# Antibody substitutions against the SubA carrier domain

The target is the carrier domain of the non-reducing polyketide synthase SubA from Metarhizium robertsii.

Target sequence: EITEGAGSALFNLLSNHLNYPKGLSPDTPLGALGLDSLVAIQLQSDIEQMFGKNSQLMDINESSTFSTLFHTIFPQQ

Starting antibody Fv, numbered sequentially along each chain: VH: EVQLVESGGGLVQPGGSLRLSCAASGFTFSYYNIHWVRKAPGKGLEWVARILGSGSSTRYADSVKGRFTISADTSKNTAYLQMNSLRAEDTAVYYCSRDGDYPPDGTDYWGQGTLVTVSS VL: DIQMTQSPSSLSASVGDRVTITCRASQDIDDLLAWYQEKPGKAPKLLIYSADNLQSGVPSRFSGSRSGTDFTLTISSLQPEDFATYYCQQDYGYPYTFGQGTKVEIK

All structures and binding effects here are computer predictions, not laboratory measurements.

## Heavy-chain D101->N

What happens when heavy-chain D101, in CDR-H3, trades its acid for an amide? D101->N is predicted to diminish binding relative to the starting design, which remains the baseline. The aspartate only grazes target S8, yet the asparagine mutant cannot be placed on the target with confidence. The side chains are nearly the same size, so charge or hydrogen bonding may matter, although so faint a contact does not explain the loss.

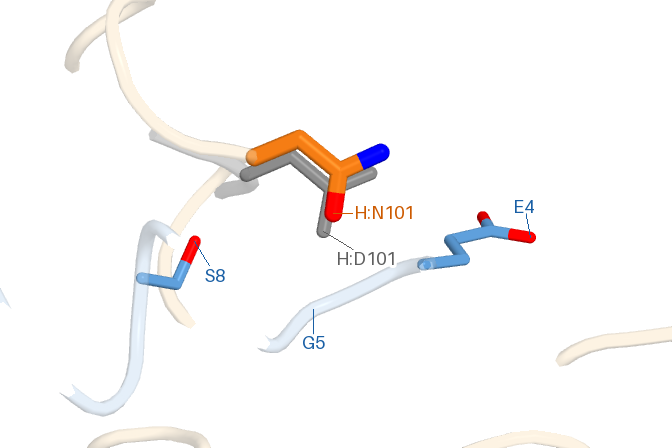
Heavy-chain D101->N near target E4, G5 and S8, with the old side chain gray, the new one orange and target residues blue. In every panel, a dashed line is a polar contact in that particular model; the text follows the consensus of the predictions, so the two can differ.

## Heavy-chain N33->T

How does threonine compare with asparagine at heavy-chain 33, in CDR-H1? N33->T is predicted to boost binding greatly, and this mutant becomes the baseline. Both residues hydrogen-bond to N12 on a target helix. The new contact is nearby, where heavy-chain Y31 gains a backbone-to-backbone hydrogen bond with target A9. Perhaps the shorter, branched threonine lets the loop settle against the helix while keeping its polar partner.

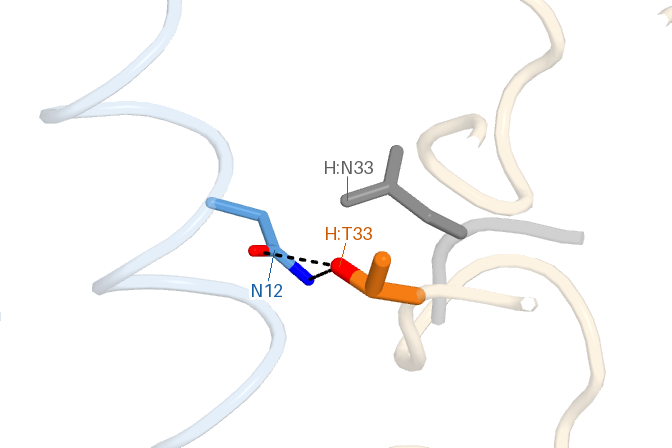
Heavy-chain N33->T beside target N12.

## Heavy-chain L52->R

What does a long, charged side chain do at heavy-chain 52, in CDR-H2? The prediction is that L52->R boosts binding, so arginine is carried forward. Leucine rests against target N12 and N16. Arginine still leans on N12 and hydrogen-bonds to N12, S15 and N16, which plausibly suits this polar stretch of helix.

The surroundings shift too. Heavy-chain Y31 gains a backbone hydrogen bond to target S8, heavy-chain S56 bonds to target N16, and heavy-chain D101 settles against target G5, while heavy-chain Y32 loses its packing with target S8. The gain may therefore extend beyond arginine's own bonds.

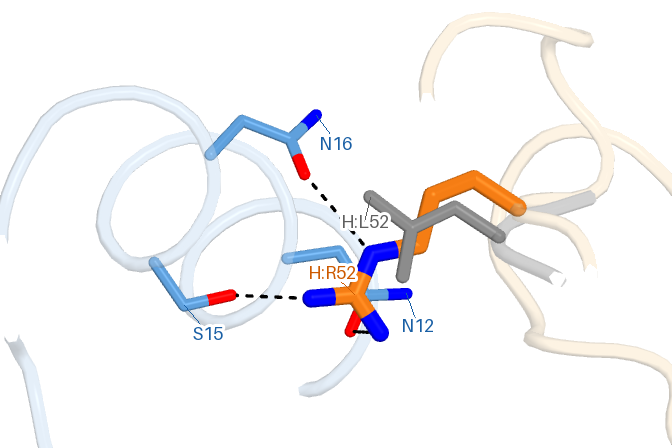
Heavy-chain L52->R with target N12, S15 and N16.

## Heavy-chain D101->Y

How does an aromatic ring fare at heavy-chain 101? D101->Y is predicted to diminish binding sharply, and the baseline stands. By now the aspartate lies against target G5 and hydrogen-bonds to the backbone of G5 and S8, where a loop runs into a helix. Backbone NH groups at the start of a helix often welcome a carboxylate. Tyrosine probably cannot reproduce that arrangement, and the mutant has no reliable pose.

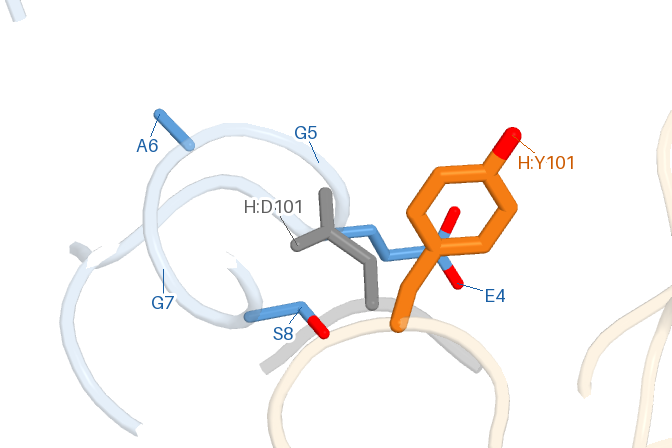
Heavy-chain D101->Y beside target residues E4 through S8.

## Heavy-chain D99->G

What follows from removing the side chain of heavy-chain D99, also in CDR-H3? A large drop in binding is predicted for D99->G, so aspartate stays. It makes only marginal contact with target K22, but the glycine mutant yields no trustworthy complex. That contact alone does not account for the drop. Glycine may loosen the loop, and it also removes a negative charge near the lysine.

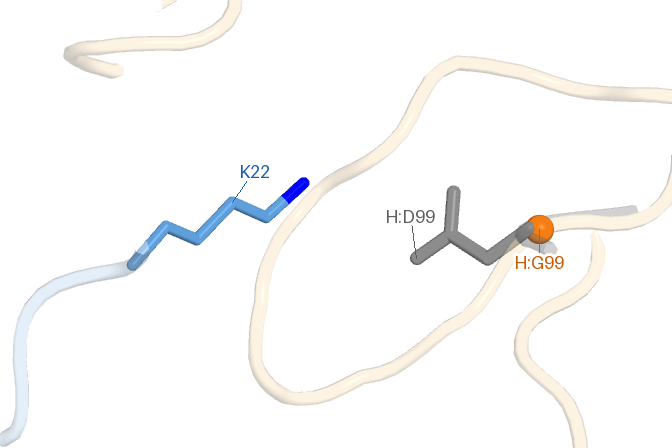
Heavy-chain D99->G near target K22, with the mutant laid onto the earlier design's pose.

## Heavy-chain Y31->W

How does a larger ring behave at heavy-chain 31, in CDR-H1? Y31->W leaves predicted binding about the same, and the baseline keeps tyrosine. The tyrosine covers target G5, A6, A9, M50 and F51, a largely nonpolar patch, with backbone hydrogen bonds to S8 and A9. Tryptophan preserves all of this and also reaches target E4. Either ring seems broad enough for the patch, and the extra reach brings no clear benefit.

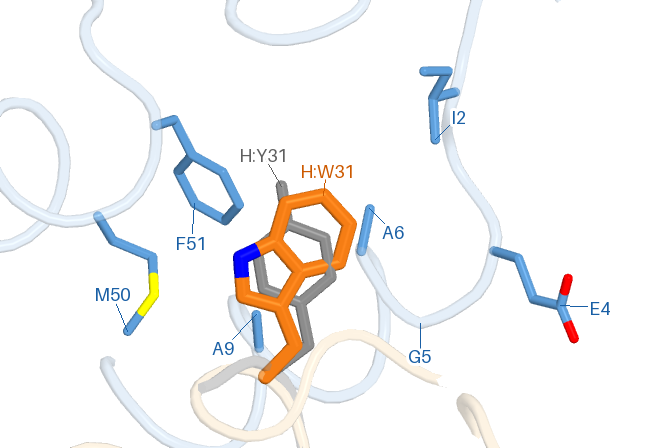
Heavy-chain Y31->W among target E4, G5, A6, A9, M50 and F51.

## Heavy-chain R52->F

What if heavy-chain 52 goes from charged to aromatic? R52->F is predicted to boost binding, giving a new baseline that carries heavy-chain T33 and F52. Arginine's hydrogen bonds to target N12, S15 and N16 disappear, and phenylalanine simply lies against N12 and N16. Elsewhere, heavy-chain D99 forms a salt bridge with target K22.

Evidently this polar surface does not require a polar partner. Exposed hydrogen bonds compete with water, and a flat ring against asparagine amides may serve better than a flexible arginine.

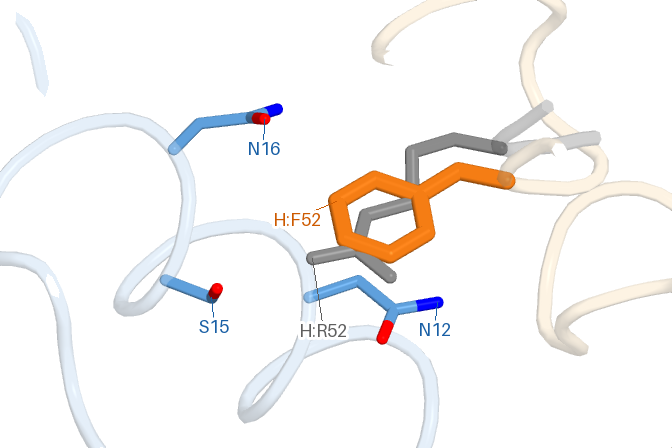
Heavy-chain R52->F with target N12, S15 and N16.

## Heavy-chain S57->L

What does added bulk do at heavy-chain 57, in CDR-H2? Predicted binding is essentially unchanged by S57->L, so serine is retained. Serine just brushes target N16, whereas leucine presses against N12, S15 and N16. Heavy-chain R50 gains a hydrogen bond to target N12, and heavy-chain F52 picks up target A9 and L13. However, heavy-chain F52 and S56 both lose their hold on target N16. The gains and losses appear to cancel.

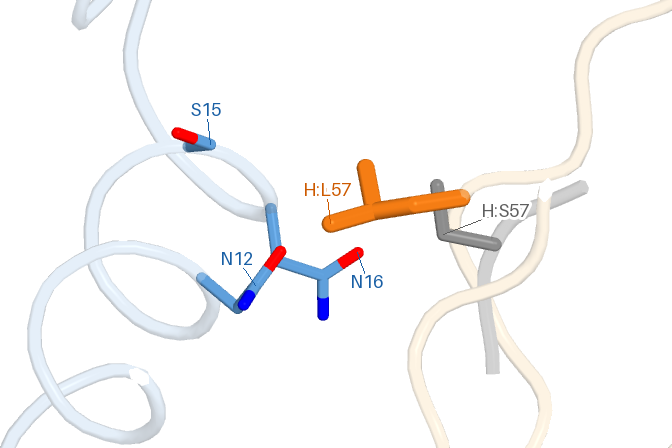
Heavy-chain S57->L with target N12, S15 and N16.

## Heavy-chain Y102->V

How does valine compare with tyrosine at heavy-chain 102, in CDR-H3? Y102->V is expected to diminish binding and is not adopted. Tyrosine spans target G7, F11, P26 and F66, a hydrophobic surface drawn from helices and a loop. Valine keeps G7 and F66 but no longer reaches F11 or P26. Being nonpolar is apparently not enough when the side chain is too short to cover the site.

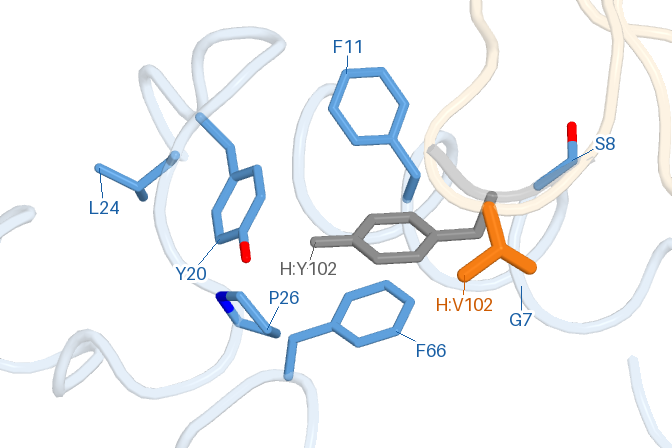
Heavy-chain Y102->V among target G7, F11, P26, F66 and their neighbors.

## Heavy-chain Y32->R

What is the effect of arginine at heavy-chain 32, in CDR-H1? Y32->R is predicted to make little difference to binding, and the baseline is unchanged. Tyrosine rests on target G5 and hydrogen-bonds to its backbone. Arginine keeps the packing without the bond, which suggests that this bond contributes little or that its loss is offset.

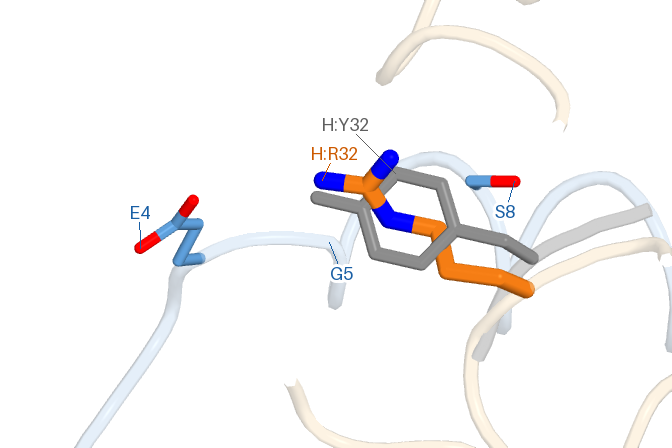
Heavy-chain Y32->R near target E4, G5 and S8.

## Heavy-chain Y31->L

What happens with an aliphatic side chain at heavy-chain 31? Y31->L is predicted to diminish binding severely, so tyrosine stays. Leucine keeps the backbone hydrogen bonds to target S8 and A9 and still touches G5 and A9, but it loses A6, M50 and F51. Heavy-chain T28 and Y32 gain hydrogen bonds to target E4, which fail to compensate. Since tryptophan was tolerated, the likely requirement is a broad ring that reaches target M50 and F51.

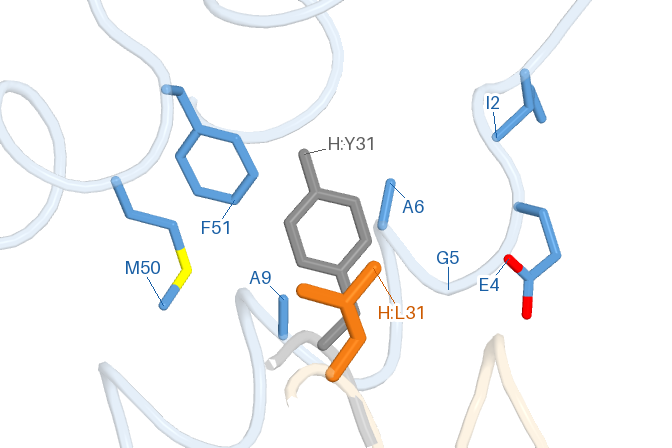
Heavy-chain Y31->L among target E4, G5, A6, A9, M50 and F51.

## Heavy-chain F52->E

How does an acid fare at heavy-chain 52? With F52->E, predicted binding holds roughly level, and phenylalanine remains in the baseline. Glutamate still packs against target N12 and replaces the ring's contact with N16 by a hydrogen bond. Heavy-chain S56 loses its own bond to target N16, and the salt bridge from heavy-chain D99 to target K22 goes as well. Quite different chemistries seem able to serve this pair of asparagines.

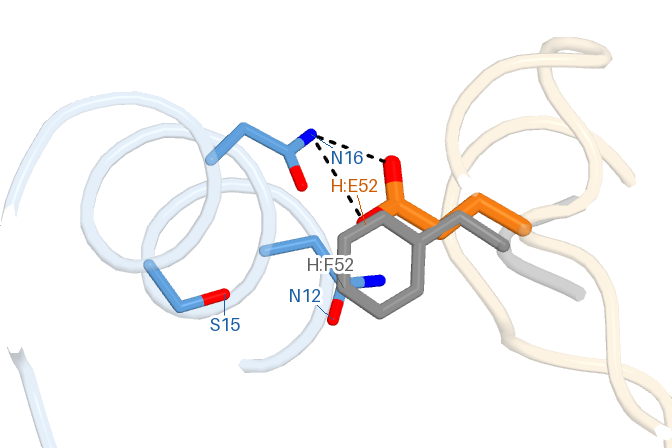
Heavy-chain F52->E with target N12, S15 and N16.

## Heavy-chain F52->M

And what of a flexible, nonpolar side chain in the same place? F52->M is predicted to diminish binding, leaving the baseline as it is. Methionine touches target N12 and N16, just as phenylalanine does. The backbone hydrogen bond to target S8 passes from heavy-chain Y31 to heavy-chain G100 and Y102, and the salt bridge from heavy-chain D99 to target K22 is lost. Glutamate lost that bridge without a clear penalty, so the contacts do not settle why methionine does worse.

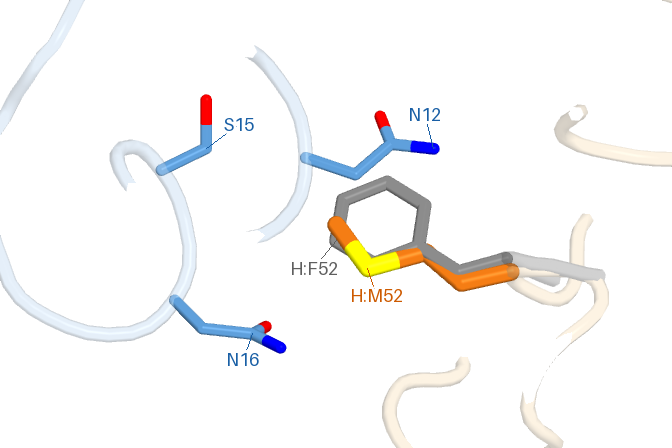
Heavy-chain F52->M with target N12, S15 and N16.

## Heavy-chain D101->A

What does a small side chain do at heavy-chain 101? D101->A is computed to diminish binding greatly, and aspartate is kept. Its hydrogen bonds to the backbone of target G5 and S8 vanish, and alanine makes no lasting contact. Heavy-chain Y31 also loses its backbone bond to target S8. With an amide, a ring and a methyl group all falling short, the carboxylate itself appears to matter.

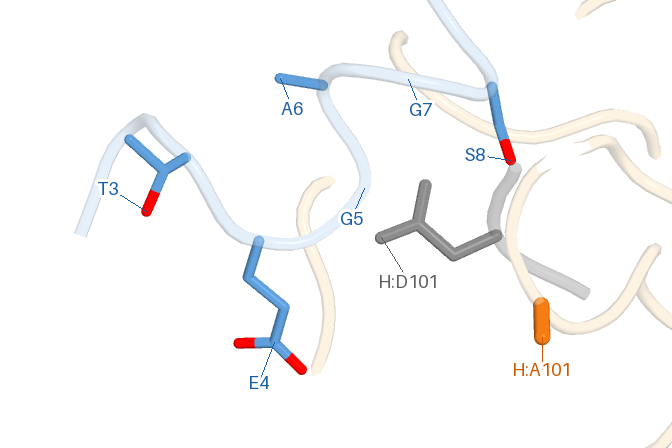
Heavy-chain D101->A beside target residues T3 through S8.

## Heavy-chain Y31->T

How does threonine behave at heavy-chain 31? The prediction for Y31->T is that it diminishes binding steeply, and it is set aside. Threonine touches target G5 and A9 and makes backbone hydrogen bonds to S8 and N12, but gives up A6, M50, F51 and the backbone bond to A9.

Heavy-chain T28 and Y32 gain bonds to target E4, while heavy-chain Y32, S56 and P104 lose bonds to target G5, N16 and K22, respectively. As with leucine, leaving the nonpolar patch uncovered is the probable cost.

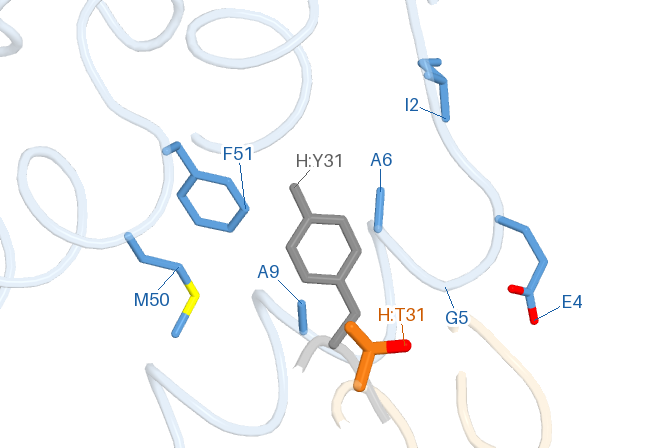
Heavy-chain Y31->T among target E4, G5, A6, A9, M50 and F51.

## Heavy-chain Y31->Q

What about a longer polar side chain at heavy-chain 31? Y31->Q is predicted to diminish binding drastically, and the baseline again stands. Tyrosine covers the patch from target G5 to F51, but the glutamine mutant gives no dependable pose from which to read contacts. A flexible amide is presumably a poor replacement for a ring against methionine and phenylalanine.

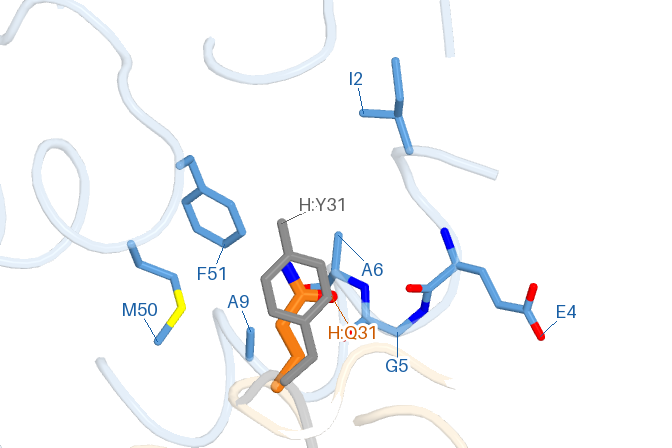
Heavy-chain Y31->Q near target G5, A6, A9, M50 and F51, with the mutant laid onto the earlier design's pose.

## The resulting design

The best design carries heavy-chain N33->T and L52->F, the latter reached by way of arginine. It is predicted to bind far better than the starting antibody, with a confidently modelled interface.

Final sequence: VH: EVQLVESGGGLVQPGGSLRLSCAASGFTFSYYTIHWVRKAPGKGLEWVARIFGSGSSTRYADSVKGRFTISADTSKNTAYLQMNSLRAEDTAVYYCSRDGDYPPDGTDYWGQGTLVTVSS VL: DIQMTQSPSSLSASVGDRVTITCRASQDIDDLLAWYQEKPGKAPKLLIYSADNLQSGVPSRFSGSRSGTDFTLTISSLQPEDFATYYCQQDYGYPYTFGQGTKVEIK

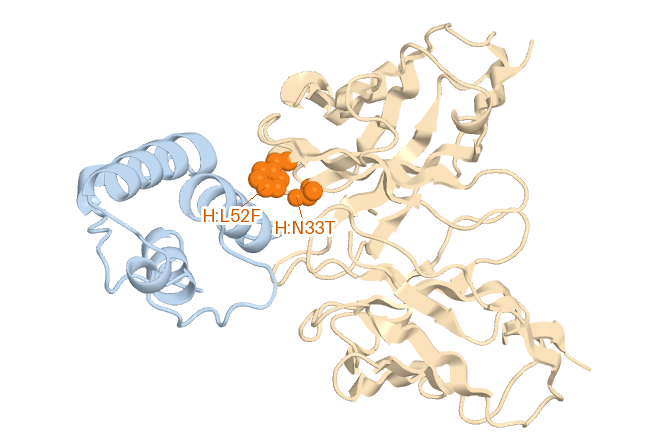
The whole final complex, with the target pale blue, the antibody pale orange and the side chains that differ from the start as orange spheres.

## What does this target want from a binder?

The predictions favor aromatic cover for the target's nonpolar patches: tyrosine or tryptophan at heavy-chain 31, reaching target M50 and F51, and tyrosine at heavy-chain 102, spanning target F11, P26 and F66. They favor aspartate at heavy-chain 101, bonded to the backbone of target G5 and S8, and threonine over asparagine at heavy-chain 33, facing target N12.

Target K22 draws salt bridges from heavy-chain D99 and light-chain D91, along with contacts from heavy-chain P104 and light-chain L32, though only D99 was varied. Against target N12 and N16, heavy-chain 52 does best with phenylalanine or glutamate, and less well with arginine, leucine or methionine. Heavy-chain 32 and 57 each tolerate the substitution tried.

The predictions argue against nonaromatic residues at heavy-chain 31, shrinking heavy-chain 102, and removing the acid at heavy-chain 99 or 101. Extra contacts at the edge, such as those to target E4, do not make up in these models for an uncovered hydrophobic patch.